Side-chain edits in a minibinder against the ferredoxin-type protein NapF

The binder covers a patch of loops and helices on NapF, a ferredoxin-type protein from Gammaproteobacteria. This surface offers a stretch of exposed backbone, several serines, a glutamate and a few nonpolar side chains. The binder is an 89-residue minibinder that meets it with two strands, loop residues and a helix. Nothing here is assayed: all structures and effects on binding are a model's predictions.

Target sequence: MSINLARRSLFRRKQQDNVVRLPWLKADLDFTEQCTRCGDCTAACPEQIIIVGDGGFPEIDFSVSECNFCKECVNHCKEDLFDLNQSQAWASKAVVSDRCLNIESVYCRSCAESCESEALAFNFIHTTFVSPDVVFDDCNGCGACVSICPVSAITVSPHR

Starting binder sequence: QKIKFGYVFTLRRRSKKTGDLIHAQLIVLIDENDNPHFYYAPRRIGKKGRPKKFVLEPLPEEDVEDLLDNVEISEYYRKKLDELLEKLQ

The predicted pose of the binder on its target:
């Protein structure tokens, strides 16, 4: 019985489940099979959010900025990875964790104030100290709310 | 010190590097003894003019009004801040 096999399977699933790749990727693309890891998308991103991730593959880091959907990464990629005819750039959505200051009785609305799509709803019942709900149909996954959060309570998940 | 409650006040400041209005935050935490603790979270600008992640910096109470004279704060948030501070003397 090898503990290494169980650890390796869990580790691989965790990394893939949390990684946001480039916008407008083809829906059925096997990204790690087709990306050449050339780094052109990283260099092209004006928001500087495309980093070199595990295995040398690009991934999005929302900790300092957002995706503005400018398509510079698409335009500078030499491989046929993208479908610009799809209505949404990706399936990614914001996820709010229990680190939210409202849970600690600290009133905060910074994420909603930064959200141009108005996808963050504060639905209070007994108190105004509530964490927001993400309205998934309104959220485009741009990540603007990630960097504005003073306690890093918000991430962008690549899965709905 | 245990925190009883608090407020995050959204501020905006003009970046001297780019001229853009960028977000900053004043955070007021009230402890169990009703003493306020202030933190300033400026959004610093990196080498290429891009905002950096917030870093919470303790702000002495005597510096709060000078900060407010140099930032934009909505009338709603200013009223809430004034009400909070009046309760604390």
């Amino acid at each position: 019985m090898s503990i290494n096999l169980a650890r390796r399977s869990l580790f691989r699933r965790k990394q893939q489940d949390n990684v946001v790749r480039l916008p407008w990727l083809k829906a059925d693309l096997d990204f790690t099979e087709q990306c050449t890891r050339c780094g052109d998308c990283t260099a092209a991103c004006p928001e500087q959010i495309i980093i070199v991730g595990d295995g040398g593959f690009p991934e999005i880091d929302f900790s300092v900025s957002e995706c503005n959907f400018c398509k510079e990464c698409v335009n500078h990629c030499k491989e046929d990875l993208f479908d610009l005819n799809q209505s949404q750039a990706w399936a990614s959505k914001a996820v709010v964790s229990d680190r939210c200051l409202n849970i600690e009785s600290v009133y905060c609305r910074s994420c909603a104030e930064s959200c141009e799509s108005e996808a963050l709803a504060f639905n209070f019942i007994h108190t105004t100290f509530v964490s927001p709900d993400v309205v998934f149909d309104d959220c485009n996954g741009c990540g603007a709310c990630v960097s504005i959060c003073p306690v890093s309570a918000i991430t962008v998940s690549p899965h709905r | 010190q245990k925190i009883k409650f608090g407020y995050v006040f959204t501020l905006r400041r003009r970046s001297k590097k780019t001229g853009d209005l960028i977000h900053a935050q004043l955070i007021v935490l009230i402890d169990e003894n009703d003493n306020p603790h202030f933190y300033y979270a400026p959004r610093r600008i990196g080498k290429k003019g891009r905002p950096k992640k917030f870093v919470l910096e303790p702000l002495p109470e005597e510096d709060v009004e000078d900060l407010l004279d140099n930032v934009e704060i909505s009338e709603y948030y200013r009223k809430k801040l004034d009400e909070l501070l009046e309760k604390l003397q």

Each mutant is built on and compared with the template, meaning the best design so far, which is at first the starting binder. Edits always refer to binder residues.

The first mutant is Phe54Leu/Tyr77Ser. In the template, loop residue Phe54 rests on target Ile148, while Tyr77, in the second helix, lies against target Glu113 and hydrogen bonds to it. In the model, this variant looks like a far worse binder than the template. The pose shifts, Leu54 settles on target Pro150, and Ser77 makes no lasting contact. Serine is probably too short to reach the glutamate, although either edit could cause the decline.

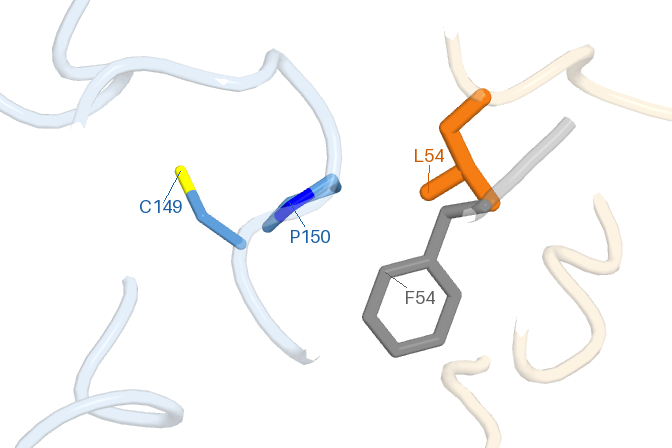
Phe54Leu near target Cys149 and Pro150, with the old binder laid onto the new pose, the old side chain in gray, the new in orange and target residues in blue. These views use one predicted model apiece and draw its polar contacts as dashes; the description keeps to bonds found in a majority of the models.

Phe5Tyr/Lys48Met alters a first-strand residue that leans on target Ser105 and a loop lysine with no stable partner. Given these edits, the model would expect essentially unaltered binding. Tyr5 keeps the serine contact and Met48 only grazes target Gln48, so the added hydroxyl and the lost charge seem to matter little.

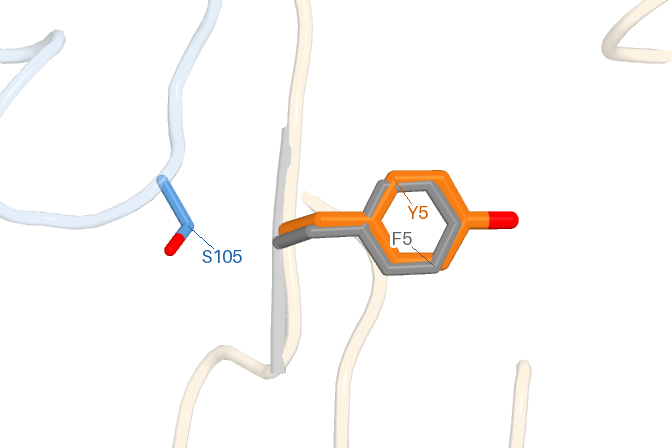
Phe5Tyr beside target Ser105.

Two changes are made to the binder in Arg50Val/Lys53Asp, both at loop positions with no steady hold on the target. The predicted outcome for binding is no appreciable change. Val50 now packs against target Val64, while Asp53 stays free. One small nonpolar contact apparently brings no net gain here.

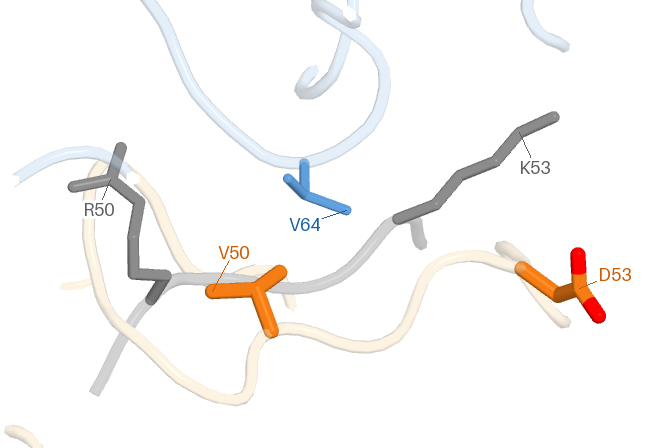
Arg50Val/Lys53Asp with target Val64, the old binder superposed on the new pose.

Here Leu29Gly/Arg43Glu is examined. Leu29, in the second strand, touches target Val106, and loop residue Arg43 sits against target Ser147, hydrogen bonding to its side chain and backbone. Predicted binding is greatly diminished by the pair. The model cannot place the mutant reliably, so no new contacts can be read. Glycine removes a nonpolar side chain and may loosen the strand, and glutamate cannot donate hydrogen bonds as arginine does; either could be responsible.

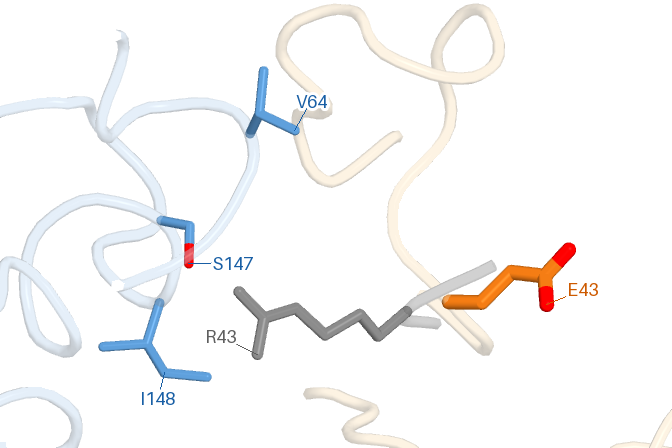
Arg43Glu with target Val64, Ser147 and Ile148.

Arg50Glu/Tyr76Leu replaces a loop residue and a second-helix residue, neither in regular contact with the target. When introduced into this binder, the edits have almost no effect on modelled binding. Glu50 merely brushes target Ser63 and Leu76 finds no partner, which suggests that both positions are peripheral in this template.

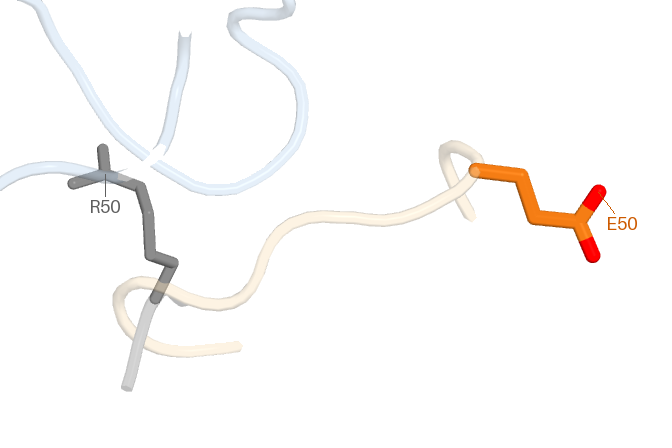
Arg50Glu, with the old binder laid onto the new pose and no target residue near enough to draw.

In Gly6Leu/Arg43Met, the edits fall on Gly6, whose first-strand backbone hydrogen bonds to the backbone of target Ser105 and Tyr107, and on the arginine that holds target Ser147. The computed variant looks like a much poorer binder than the template. The binder moves, and Leu6 meets target Val106, keeping the Tyr107 bond but not the one to Ser105. Met43 only skims target Cys149 and Pro150. Binder Val8 loses its packing on target Cys108, and binder Thr10 and Gln25 lose their original hydrogen bonds, although new bonds form elsewhere. Crowding of the paired backbones and loss of a donor at position 43 are both plausible causes.

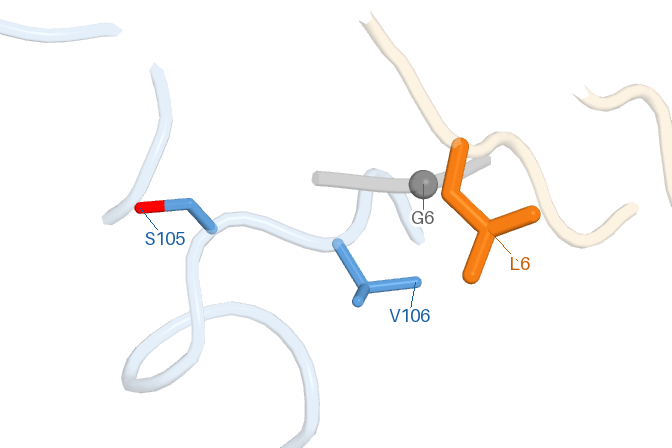
Gly6Leu beside target Ser105 and Val106.

Phe5Asn/Phe54Asn puts small amides in place of the rings that touch target Ser105 and Ile148, respectively. Given this pair, the model would expect binding to stay about the same. Asn5 still lies against the serine, and Asn54 hydrogen bonds to the backbone of target Ile148, on which binder Arg43 now packs. These contacts may make up for the missing ring at position 54.

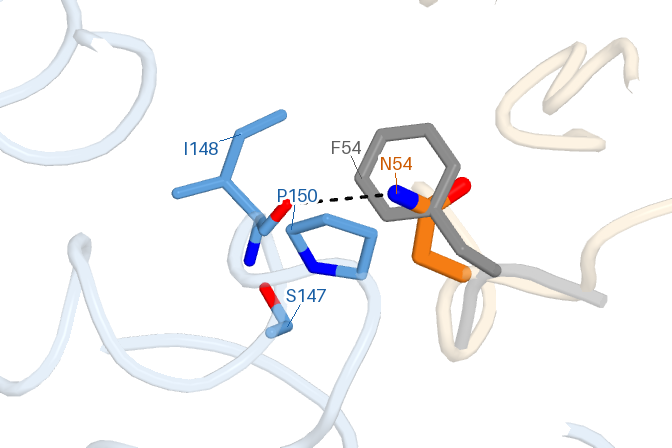
Phe54Asn with target Ser147, Ile148 and Pro150.

The change Arg50Trp/Lys53Phe brings aromatic side chains to two loop positions that lack persistent target contacts. The computed outcome for binding is no real change. The pose shifts, yet neither ring finds a stable partner, so the extra nonpolar surface appears to go unused.

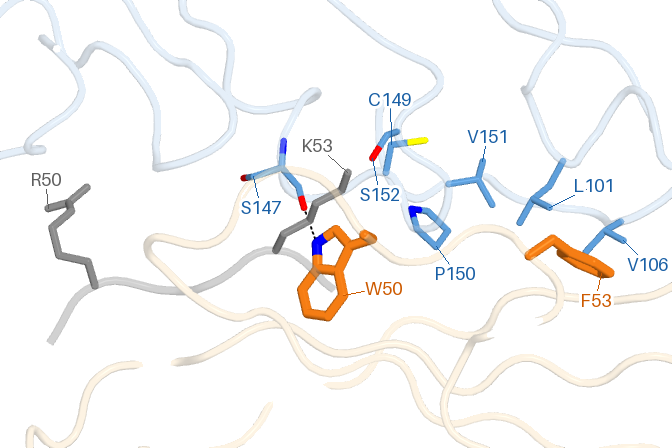
Arg50Trp/Lys53Phe with target residues including Val106, Ser147, Pro150 and Val151, the old binder laid onto the new pose.

Next, Val8Phe/Phe54Ala is examined. Val8, in the first strand, pairs its backbone with that of target Tyr107 and packs against target Cys108, while Phe54 covers target Ile148. Binding is predicted to be sharply diminished. No dependable pose emerges. A ring at position 8 may pry the paired backbones apart, though alanine also strips most of the side chain from position 54.

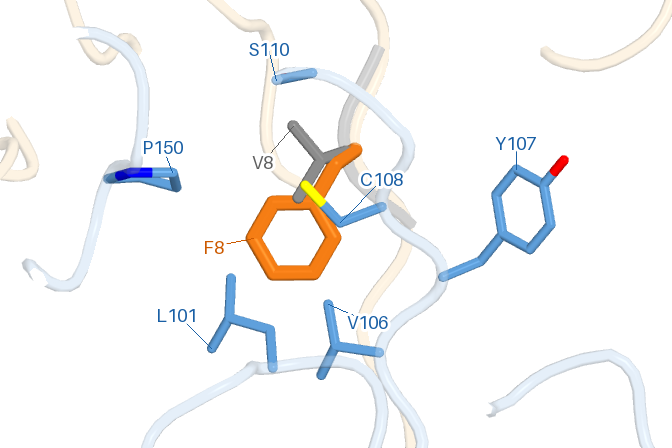
Val8Phe among target Val106, Tyr107, Cys108 and Pro150, the variant laid onto the earlier design's pose.

Gln25Lys/Arg43Lys changes two hydrogen bond donors: second-strand Gln25, which reaches the backbone of target Ile148, and Arg43, which engages target Ser147. Introduced together, they have little effect on predicted binding. Lys25 bonds to target Ser110 instead, and Lys43 keeps both packing and a hydrogen bond with target Ser147. Unlike glutamate or methionine, lysine remains a donor, which may be why position 43 accepts it.

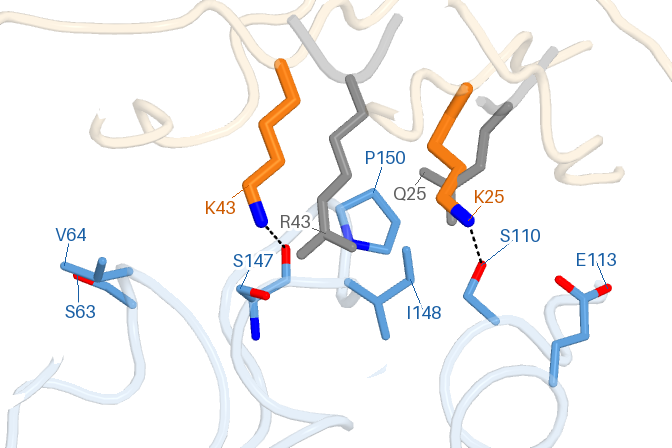
Gln25Lys/Arg43Lys with target residues including Ser110, Ser147 and Ile148.

Gly6His/Val8Ile enlarges both first-strand residues that pair with the target backbone at Ser105 and Tyr107. By prediction, the variant looks like a far weaker binder than the template. It has no trustworthy placement on the target. The likely reason is a shortage of room along the paired backbones, but the two edits cannot be separated.

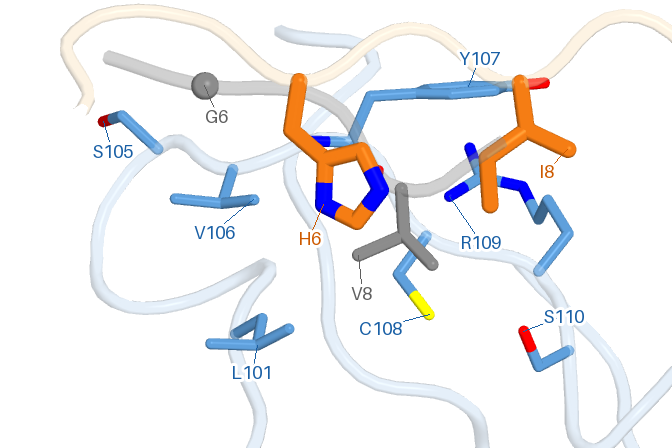
Gly6His/Val8Ile beside target Leu101 and the stretch from Ser105 to Ser110.

Val8Ile/Lys48Arg adds one carbon to the valine on target Cys108 and exchanges an unengaged loop lysine for arginine. Given these edits, the model would expect severely diminished binding. Again it settles on no clear pose. Because position 48 tolerates methionine and arginine preserves its charge, Ile8 is the likelier cause, implying a very tight fit around the valine.

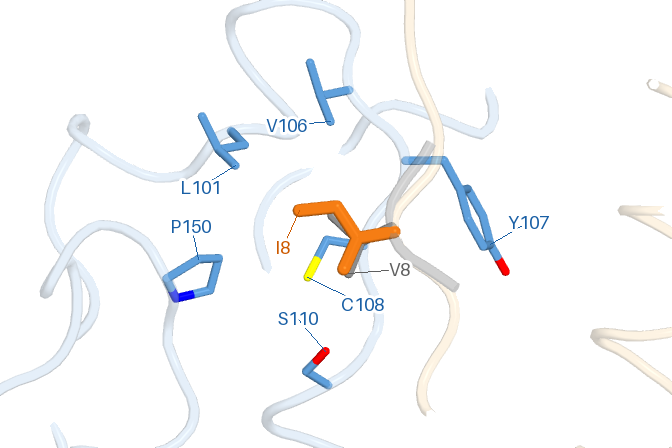
Val8Ile with target residues including Val106, Tyr107 and Cys108.

The binder next receives His23Lys/Phe54Thr, replacing a second-strand ring and a loop ring that both lie on target Ile148. The predicted outcome for binding is an improvement, and this mutant becomes the template. Lys23 hydrogen bonds to the backbone of target Glu113, while Thr54 bonds to the backbone of target Ser147 and packs against target Pro150. Exposed backbone here may reward well-placed polar partners, although neither edit can be credited alone.

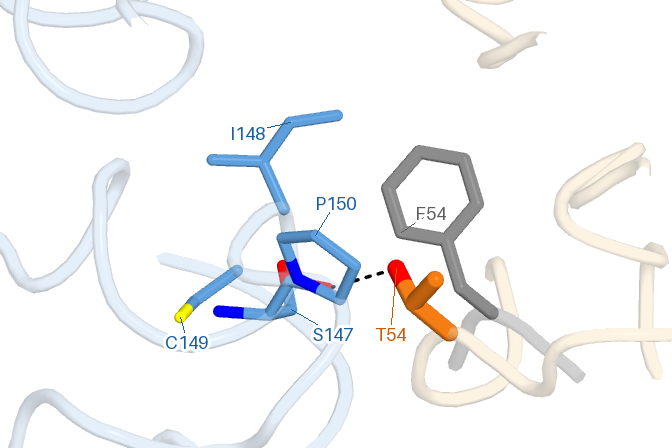
Phe54Thr with target Ser147, Ile148, Cys149 and Pro150.

Here Lys2Arg/Thr54Arg is examined. Lys2 is a loop residue without a steady partner, and Thr54 contacts target Ser147 and Pro150. Modelled binding is enhanced, and both edits are carried forward with Lys23 as the new template. Arg54 keeps the bond to the target Ser147 backbone and packs on target Ile148, and binder Lys53 comes to rest on target Ser63, though binder Ile27 leaves target Pro150. Arg2 remains unengaged, so Arg54, which combines a polar tip with a long aliphatic stem, is the more probable contributor.

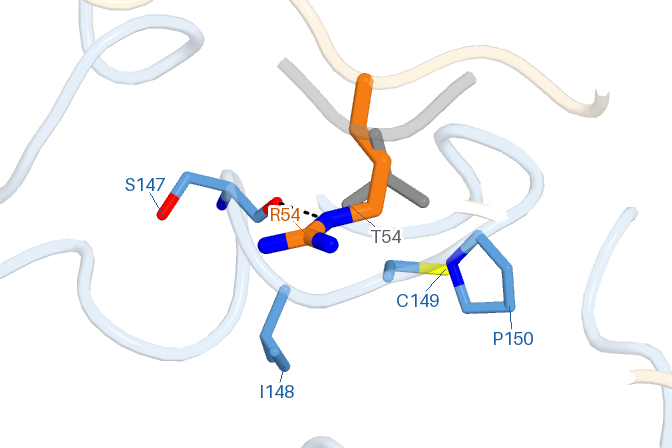
Thr54Arg beside target Ser147 through Pro150.

Val8Trp/Lys23Trp replaces the valine on target Cys108 and the lysine that, in this template, bonds to target Ser114 and lies on target Ile148. When introduced, the pair is predicted to impair binding heavily. The model finds no convincing arrangement of the complex. This fits the apparent lack of space at position 8, although losing the lysine may contribute.

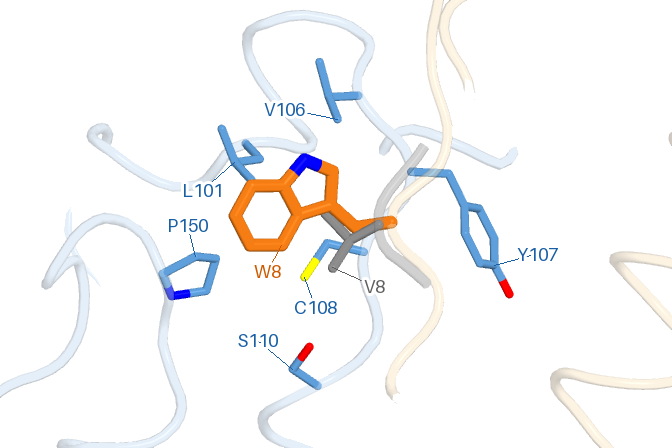
Val8Trp among target residues including Tyr107, Cys108 and Pro150.

Arg54Trp/Leu56Ile edits the arginine on target Ser147 and Ile148, along with a loop leucine in glancing contact with target Pro150 and Val151. The modelled variant looks like a worse binder than the template. Trp54 retains the bond to the target Ser147 backbone and packs on that serine and Ile148, and Ile56 rests on target Pro150. These local contacts do not explain the decline. Binder Pro51 does lose touch with target Val64, hinting that the loop sits less well.

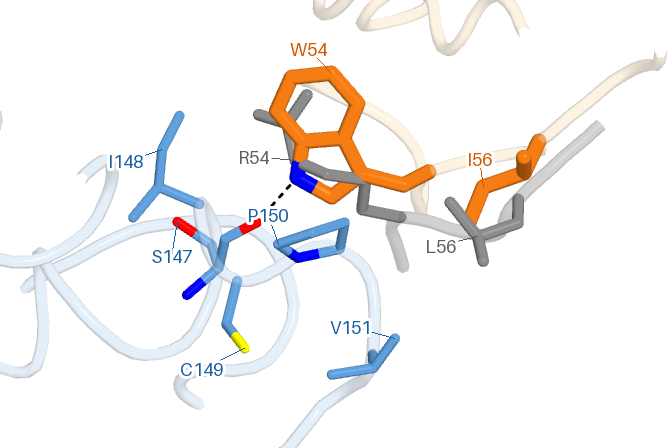
Arg54Trp/Leu56Ile with target Ser147 through Val151.

Phe5Asn/Tyr7Phe concerns the first strand, where Phe5 now lightly touches target Ser105 and Phe129, and Tyr7 lies against target Tyr107. Given these edits, the model would expect much the same binding. Asn5 packs on the serine and Phe7 preserves the contact with the target tyrosine, so the hydroxyl at position 7 seems dispensable.

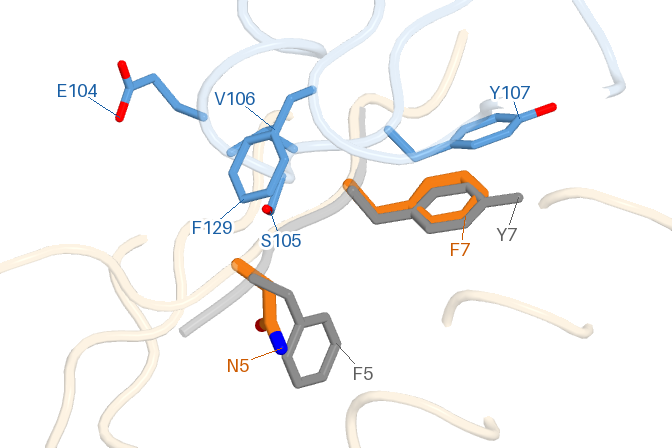
Phe5Asn/Tyr7Phe with target residues including Ser105, Tyr107 and Phe129.

A change is made to the second strand: Lys23Arg/Gln25Leu. Lys23 contacts target Ser114 and Ile148, and Gln25 hydrogen bonds to target Ser110 and the Ile148 backbone. The expected outcome for binding is little change. Arg23 bonds to the backbone of target Glu113 while touching both of the lysine's partners, and Leu25 packs on target Ser110, Ile148 and Pro150. Binder Arg43 trades its bond to target Ser147 for one to target Ser65. New packing plausibly offsets the hydrogen bonds lost at position 25.

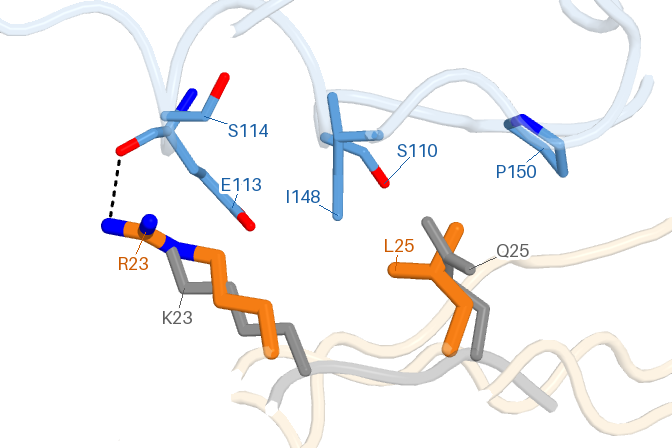
Lys23Arg/Gln25Leu with target Ser110, Glu113, Ser114, Ile148 and Pro150.

The best design overall is the starting binder with Lys2Arg/His23Lys/Phe54Arg. It is predicted to bind far better than the start, and its interface is modelled with confidence.

Final binder sequence: QRIKFGYVFTLRRRSKKTGDLIKAQLIVLIDENDNPHFYYAPRRIGKKGRPKKRVLEPLPEEDVEDLLDNVEISEYYRKKLDELLEKLQ

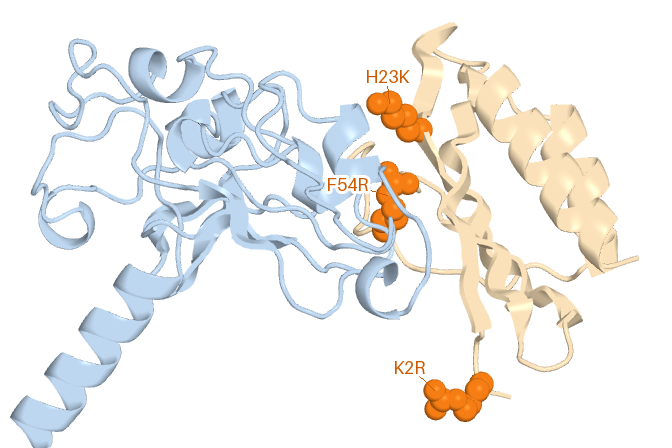
The whole final complex, with the target in pale blue, the binder in pale orange and the side chains of Lys2Arg/His23Lys/Phe54Arg as orange spheres.

Against this target, the predictions favor a binder strand paired with the backbone of target Ser105 and Tyr107, with glycine at binder position 6 and valine at 8. Every mutant that enlarges either is predicted to bind far worse, though each carries two edits. Binder position 7 accepts tyrosine or phenylalanine against target Tyr107. The best design also retains Leu29 on target Val106, and Thr10 and Tyr77 bonded to target Glu113, although none is tested alone.

Around target Ser114, Ser147 and Ile148, the predictions favor long hydrogen bond donors on the binder: lysine or arginine at 23 and 43, and arginine at 54. Binder positions 5 and 25 accept polar or nonpolar side chains. Positions 50 and 53 are tolerant in the starting binder, but that may not carry over to the final design, where Arg50 forms a salt bridge with target Asp61 and contacts target Gln48 and Val64, and Lys53 rests on target Ser63. The modelled results argue against added bulk at binder positions 6 and 8 and, less directly, against removing the donor at 43, cutting back 29 or 77, or placing tryptophan at 54.